Designing a nanobody against an mRNA interferase

The site on this mRNA interferase from Actinomycetes poses a mixed chemical problem. A helix presents acidic, basic and polar groups that need partners when they leave water, while neighboring loops offer largely hydrophobic surface. One nanobody has to accommodate both. All structures and binding changes described here are computational predictions, not experimental observations.

Target sequence: MRFHYGDVVWLDFDPSSSHEQCKRRPAVVVSNDSYNRYNNLVMVVPITSSREYPLHVNVGRIETEDGNLIQGWAEIEQLKSLDLEYRHATKAGQLGDEALERITNLVLGCLMNPTMRIERLA

Starting nanobody: EVQLVESGGGLVQPGRSLTLSCAASGFTIKYNEVGWYRQAPGKQRELVAAIGALNATYADSVKGRFTISRDNAKNSIYLQMNSLRPEDTALYYCAALRVTITGAATYWGQGTQVTVSS

The predicted pose of the binder on its target:
């Protein structure tokens, strides 16, 4: 395992198509490092150009390690559990702390009603 | 720096209404669970109402009387308290749940006193 919480990755969302890198899209790793070390699957949220919606978070501007630019919206409702090696994932960069916090808290808000006290989970 | 500042507490007669406000700074409340808790003398702190991105929940003792709301533009939450009873007398705290890269924590305001008495 080599992917960490908050990593921005390029991955193949449709590996069943052709031999080319069809439909490679950016995504952010939202599962924590302990989970990622324990599992072959990691949880990711795709980044897309779609606009404002209650479950979308603006990721800001992310300069990739090869000098490209990723920007758009993390689509929380499209959360997936994927084998990133099977999907030919490559690390593109790291999400900023503010955007990562917003995504993480929104994912949590989709899983639990707002009566949960986080101090009991830590 | 994260701050939560409550206001709007006071002395009111039973059956009356009061609105509490909580202004947040240092983070954007839109994405977080935030809420109101209260602690009466000699009792444990209890959840009154909490609001997430998509929904709200209430303690059974206040359901139908209290309403939590959020104004994302003002980065604030509110508690509308109607049909107040002496049992609602407590120190009311605004609280926010944050999960950051270093962990999860609940952040608290200093509280605002609500006293319901004849």
């Amino acid at each position: 395992m080599r992917f960490h919480y908050g990593d921005v990755v390029w991955l193949d969302f449709d590996p069943s198509s052709s031999h080319e890198q069809c439909k490679r899209r950016p995504a952010v790793v939202v599962s924590n490092d302990s989970y990622n070390r324990y599992n072959n699957l990691v949880m990711v949220v795709p980044i897309t150009s779609s606009r404002e919606y209650p479950l979308h978070v603006n990721v800001g501007r992310i300069e990739t390690e090869d000098g490209n630019l990723i920007q758009g919206w993390a689509e929380i409702e499209q959360l997936k559990s994927l084998d990133l090696e099977y999907r030919h994932a490559t690390k593109a960069g790291q999400l900023g702390d503010e955007a990562l916090e917003r995504i993480t808290n929104l994912v949590l808000g989709c899983l639990m009603n707002p009566t949960m006290r986080i101090e009991r989970l830590a | 720096e994260v701050q939560l500042v409550e206001s709007g507490g006071g002395l009111v007669q039973p059956g009356r209404s009061l609105t509490l406000s909580c202004a947040a700074s240092g983070f954007t409340i839109k994405y977080n669970e935030v809420g109101w808790y209260r602690q009466a003398p000699g009792k444990q702190r209890e959840l009154v109402a909490a609001i997430g991105a998509l929904n709200a929940t209430y303690a059974d003792s206040v359901k139908g009387r209290f309403t939590i709301s959020r104004d994302n533009a003002k980065n604030s939450i509110y508690l509308q308290m109607n049909s107040l009873r002496p049992e609602d007398t407590a120190l009311y705290y605004c609280a926010a749940l944050r999960v950051t890269i270093t962990g999860a924590a609940t952040y608290w305001g200093q509280g605002t006193q609500v006293t319901v008495s004849s």

Residues are numbered sequentially along each chain, not by an antibody scheme, and belong to the nanobody unless marked as the target's. Each mutant is built on and compared with the reference, the best design so far, initially the starting nanobody.

The first mutant is E33F/R98N. E33, in CDR1, rests against target P114, and R98, in CDR3, forms a salt bridge with target E101 on the helix. Computed binding goes down sharply. No reliable pose emerges, so the new contacts are unknown, but asparagine cannot preserve the charge pair, which may be part of the cost.

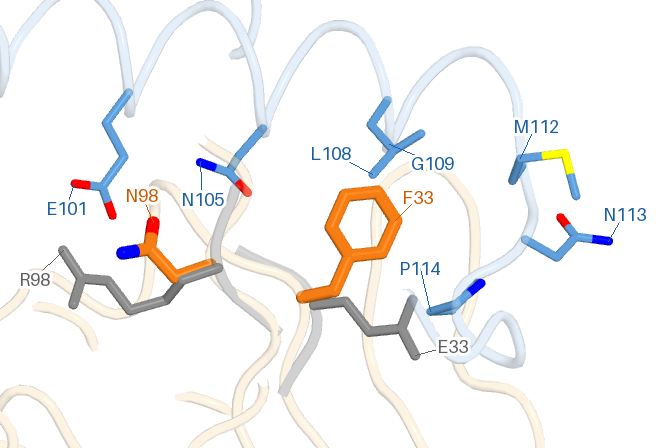
E33F/R98N overlaid on the reference pose near target E101 and P114, with old side chains gray, new ones orange and target residues blue. Dashes in these pictures mark polar contacts in a single prediction; only those that persist from model to model count as bonds in the text.

Y31G/G52Y/L97Y alters all three CDRs. Y31 lies against target V57 and R102, G52 grazes target P114, and L97 contacts target I118. The mutant comes out far behind in the prediction, with no dependable placement. Glycine plausibly removes useful packing and loosens CDR1, although either new tyrosine could also contribute.

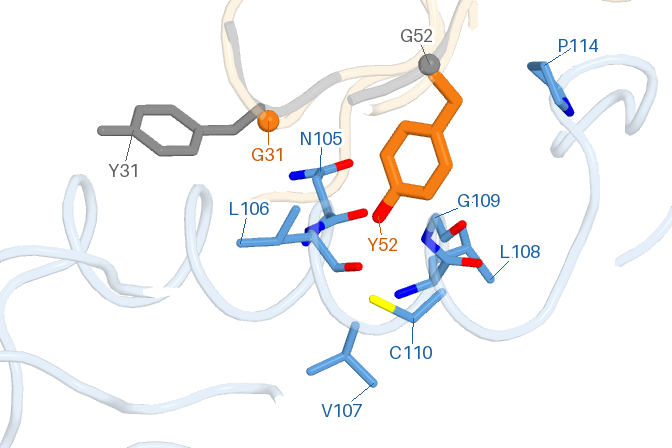
Y31G and G52Y overlaid on the reference pose near target L106, G109 and P114.

E33R/L97F replaces the glutamate beside target P114 and the leucine beside target I118. It is inferior by the score. Its binding geometry is uncertain, so contacts cannot explain the loss.

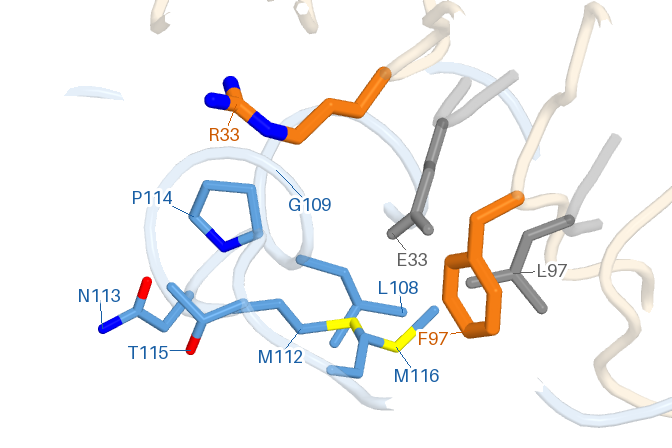
E33R/L97F with target L108, M112 and P114.

In A56M/R98Y, the old alanine only brushes target P114, while the arginine pairs with target E101. Computed binding drops steeply, and the complex is unresolved. Tyrosine is large but neutral, so the missing charge is again a suspect.

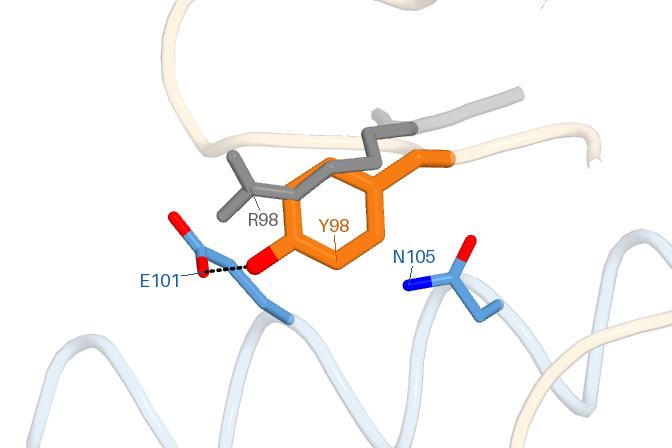
R98Y with target E101 and N105.

K30S/A104V changes a CDR1 lysine that pairs with target E52 and a CDR3 alanine that touches target I118. This mutant is far inferior by the score and has no trustworthy pose. Losing the salt bridge or crowding the loop with a branched valine could account for it.

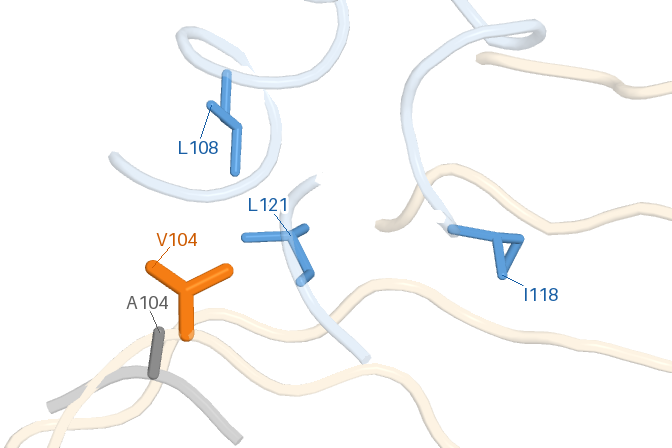
A104V with target L108, I118 and L121.

A56P/L97F revisits the light contact of A56 with target P114 and the packing of L97 against target I118. It comes out behind in the prediction. Without a settled pose, proline's backbone restriction cannot be separated from phenylalanine's different shape.

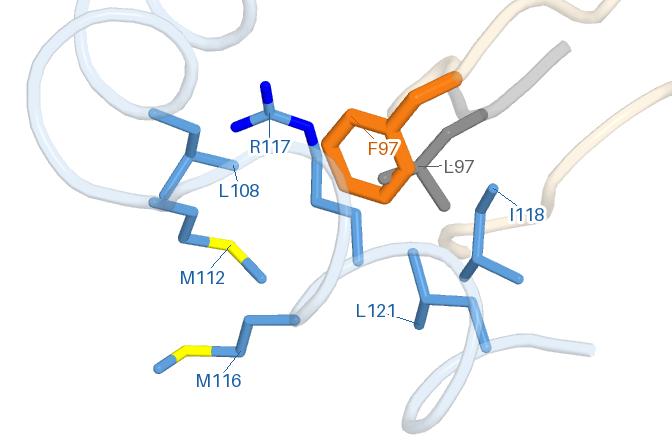
L97F with target M112, M116 and I118.

K30Y/R98H puts rings in place of the residues that pair with target E52 and E101. Computed binding goes down, and the placement is unclear. Tyrosine and a mostly neutral histidine are probably poor substitutes for positive charges facing these glutamates.

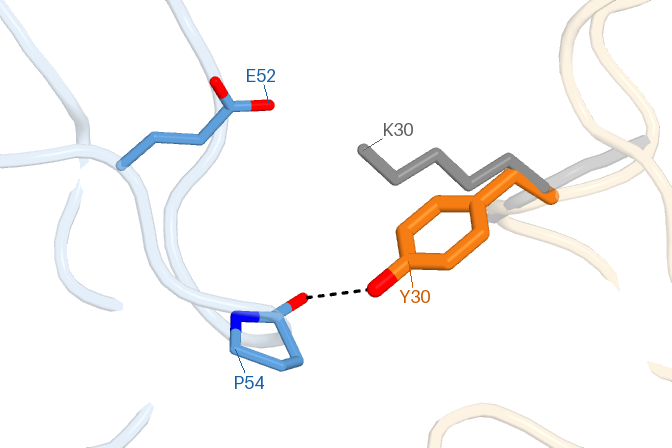
K30Y with target E52 and P54.

Y31G/A104Y removes the ring lying against target V57 and R102 and adds one where alanine meets target I118. The prediction puts it far behind, with no credible arrangement. A cavity at 31 and crowding at 104 are both possible causes.

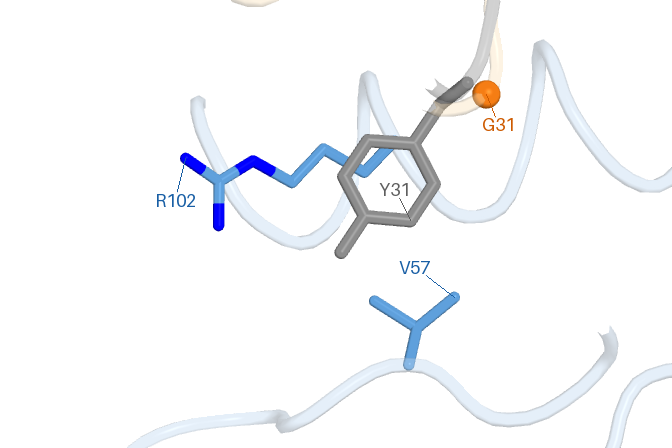
Y31G overlaid on the reference pose beside target V57 and R102.

E33R/G52V/A56I changes three residues around target P114, of which only E33 touches it substantially. Computed binding is about unchanged, and the reference stays. The nanobody shifts: R33 keeps the proline contact and hydrogen-bonds to the backbone of target M112, N113 and M116, V52 meets target G109, and I56 has no steady partner. Other contacts appear, but T28, L54 and N55 lose interactions with target R102, L55 and N113, respectively, so gains and losses may cancel.

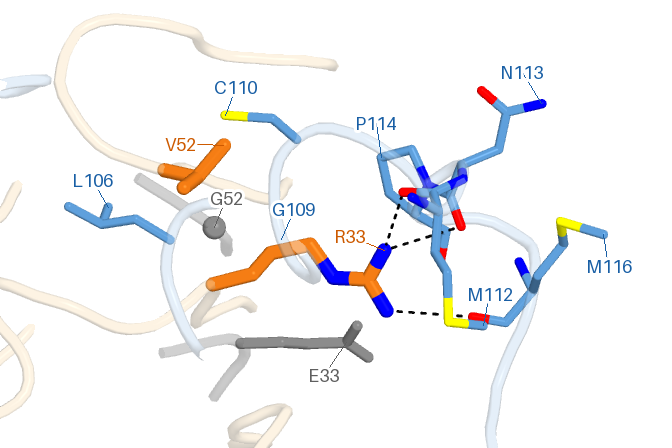
E33R and G52V with target G109, M112, N113, P114 and M116.

Y31G/G52E/R98S replaces the tyrosine against target V57 and R102, the glycine near target P114 and the arginine paired with target E101. It is much inferior by the score and cannot be placed reliably. Giving up both aromatic packing and a salt bridge is a likely reason.

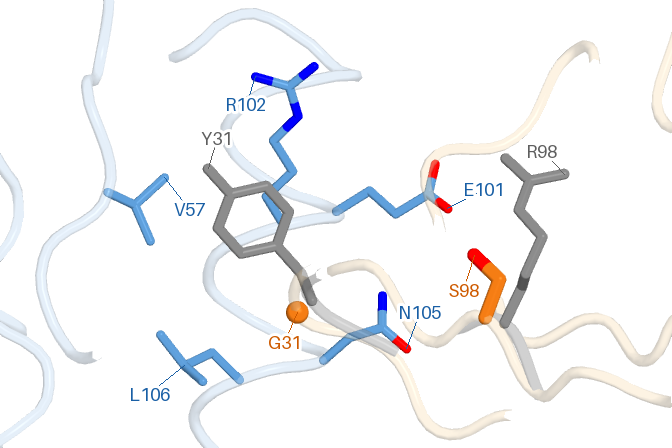
Y31G and R98S overlaid on the reference pose near target V57, E101 and R102.

Y31V/N32D changes the same tyrosine and its neighbor N32, which packs against and hydrogen-bonds to target N105. Computed binding goes down a long way, leaving the pose in doubt. Valine may not cover the ring's footprint, and aspartate may be repelled by nearby target E101.

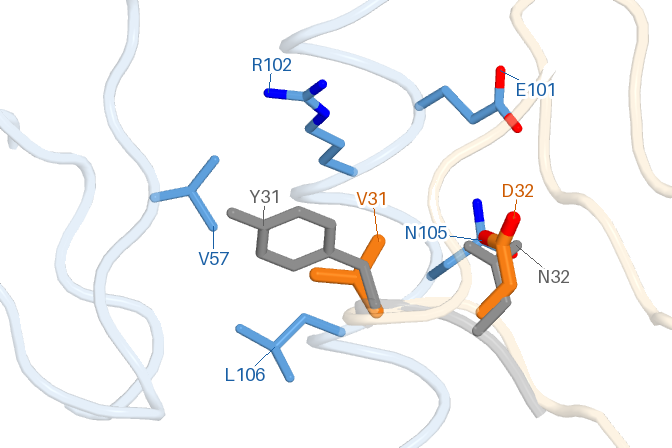
Y31V/N32D overlaid on the reference pose near target V57, E101 and N105.

E33T/G52A shortens the residue resting on target P114 and adds a methyl group to the glycine that skims it. The mutant comes out ahead in the prediction and becomes the reference. Both new side chains lightly touch target G109. L54 gains packing with target P54 and L97 with target M112, while N55 loses its contacts with target N113 and P114. Small, neutral groups may let the nanobody settle against the helix without the cost of partly burying a charge, though neither mutation is tested alone.

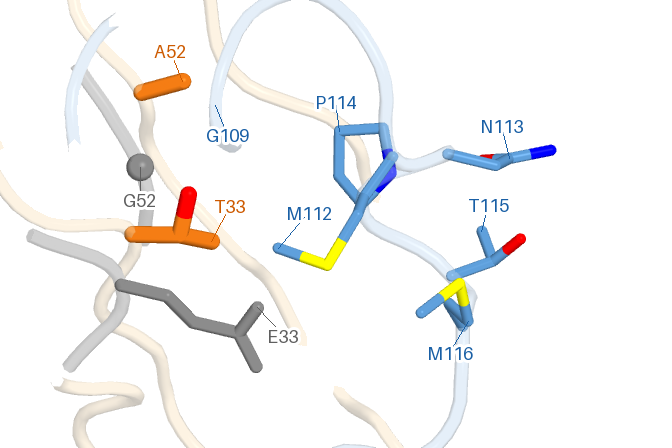
E33T/G52A with target G109 and P114.

N32H/I101L changes the partner of target N105 and a CDR3 residue that leans on target D97. Computed binding goes up, and both mutations are carried forward. H32 preserves the hydrogen bond and packing, while L101 reaches target Y5 as well as target D97. Either leucine's different branching or histidine's broader surface could be responsible.

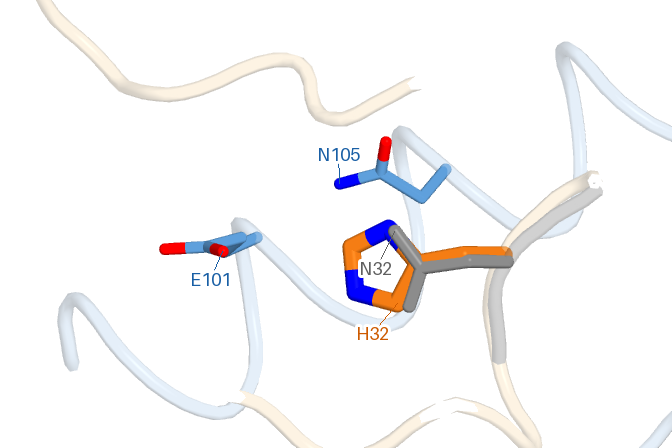
N32H with target E101 and N105.

Next is Y31T/R98K. In this reference, Y31 contacts target V57 and R102 and shares a backbone hydrogen bond with target L106, while R98 still pairs with target E101. The mutant is inferior by the score. K98 keeps the salt bridge, and T31 keeps the backbone bond and touches target R102 and L106, but no longer target V57. That lost packing, or lysine's more limited hydrogen bonding, may outweigh several contacts gained nearby.

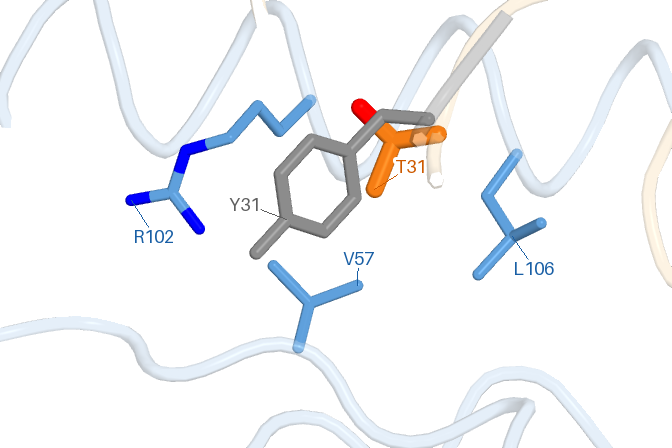
Y31T with target V57, R102 and L106.

In T28D/L97Y/T106M, the old T28 just reaches target R102, L97 lies against target M112, and T106 has no lasting target contact. The mutant is superior by the score and takes over as the reference. D28 forms a salt bridge with target R102, Y97 stays on target M112, and M106 remains without a steady partner. Framework residues R45 and W108 gain packing with target L121 and I118, respectively. The charge pair is an appealing explanation, but its contribution is not isolated.

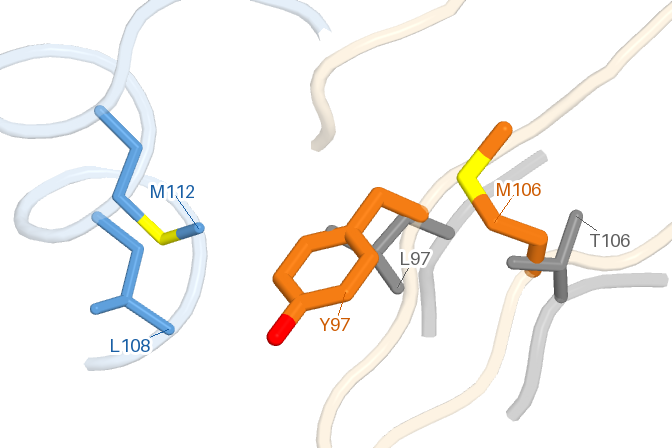
L97Y and T106M with target L108 and M112.

H32N/T33I restores asparagine opposite target N105 and enlarges the threonine that grazes target G109. Computed binding goes down markedly. N32 keeps the hydrogen bond, I33 packs against target G109 and L101 gains contacts with target E101, but R98 loses its salt bridge and R45 its packing with target L121. The reversion may surrender an earlier gain, and isoleucine may nudge the nanobody out of register.

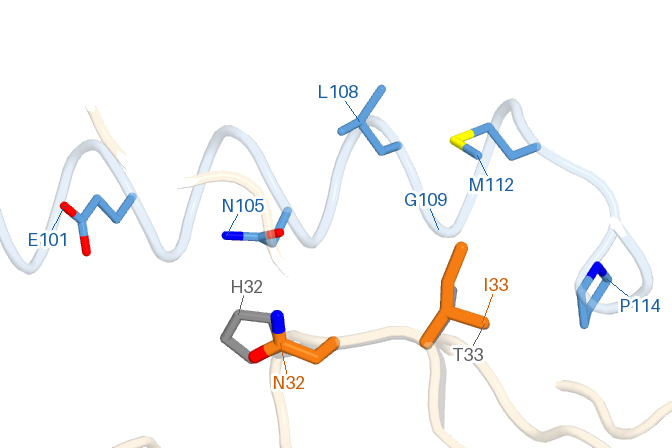
H32N/T33I with target E101, N105 and G109.

Y31H/A53S swaps the ring against target V57 and R102 and adds a hydroxyl where alanine faintly touches target L55, L106, G109 and C110. It comes out far behind in the prediction, with no convincing pose. More polar groups may suit this largely nonpolar patch poorly.

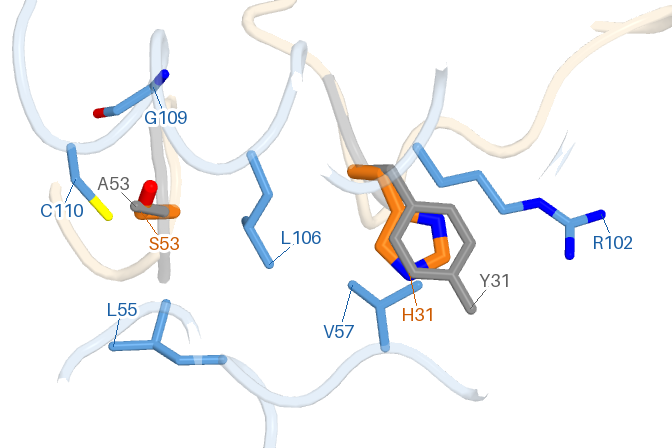
Y31H/A53S with target L55, V57, R102 and L106.

The best design overall carries T28D/N32H/E33T/G52A/L97Y/I101L/T106M. It is far superior to the start by the score, and its interface is predicted with moderate confidence.

Final nanobody: EVQLVESGGGLVQPGRSLTLSCAASGFDIKYHTVGWYRQAPGKQRELVAAIAALNATYADSVKGRFTISRDNAKNSIYLQMNSLRPEDTALYYCAAYRVTLTGAAMYWGQGTQVTVSS

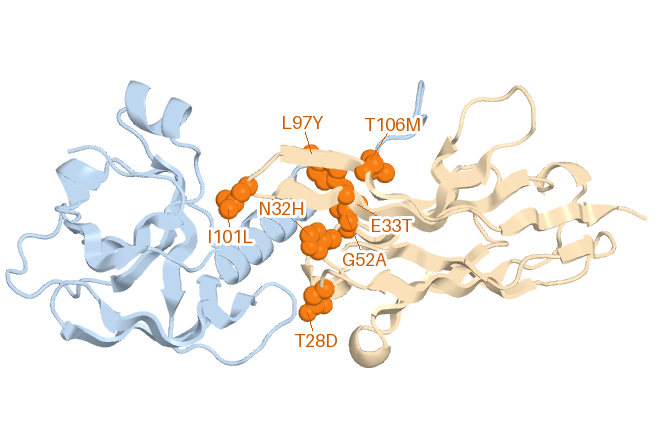
The final complex, with the target pale blue, the nanobody pale orange and side chains that differ from the start as orange spheres.

For this target, the predictions favor complementary charges: D28 opposite target R102, K30 opposite target E52 and R98 opposite target E101. They favor tyrosine at 31 against target V57 and R102, a hydrogen-bonding residue such as histidine at 32 for target N105, and small, neutral residues at 33 and 52 beside target G109. Packing comes from L54 on target P54 and L55, Y97 on target M112, V99 on target L108 and L101 on target D97. The unmutated framework also contributes: Y37, R45, L47 and W108 line the target's loop from P114 to L121, and E46 pairs with target R117.

The predictions disfavor replacing Y31 or R98, removing the charge at 30, enlarging A104, and placing phenylalanine or isoleucine at 33. Because every mutant combines mutations, these preferences are inferences from combinations, strongest where a pattern recurs, as at 31 and 98.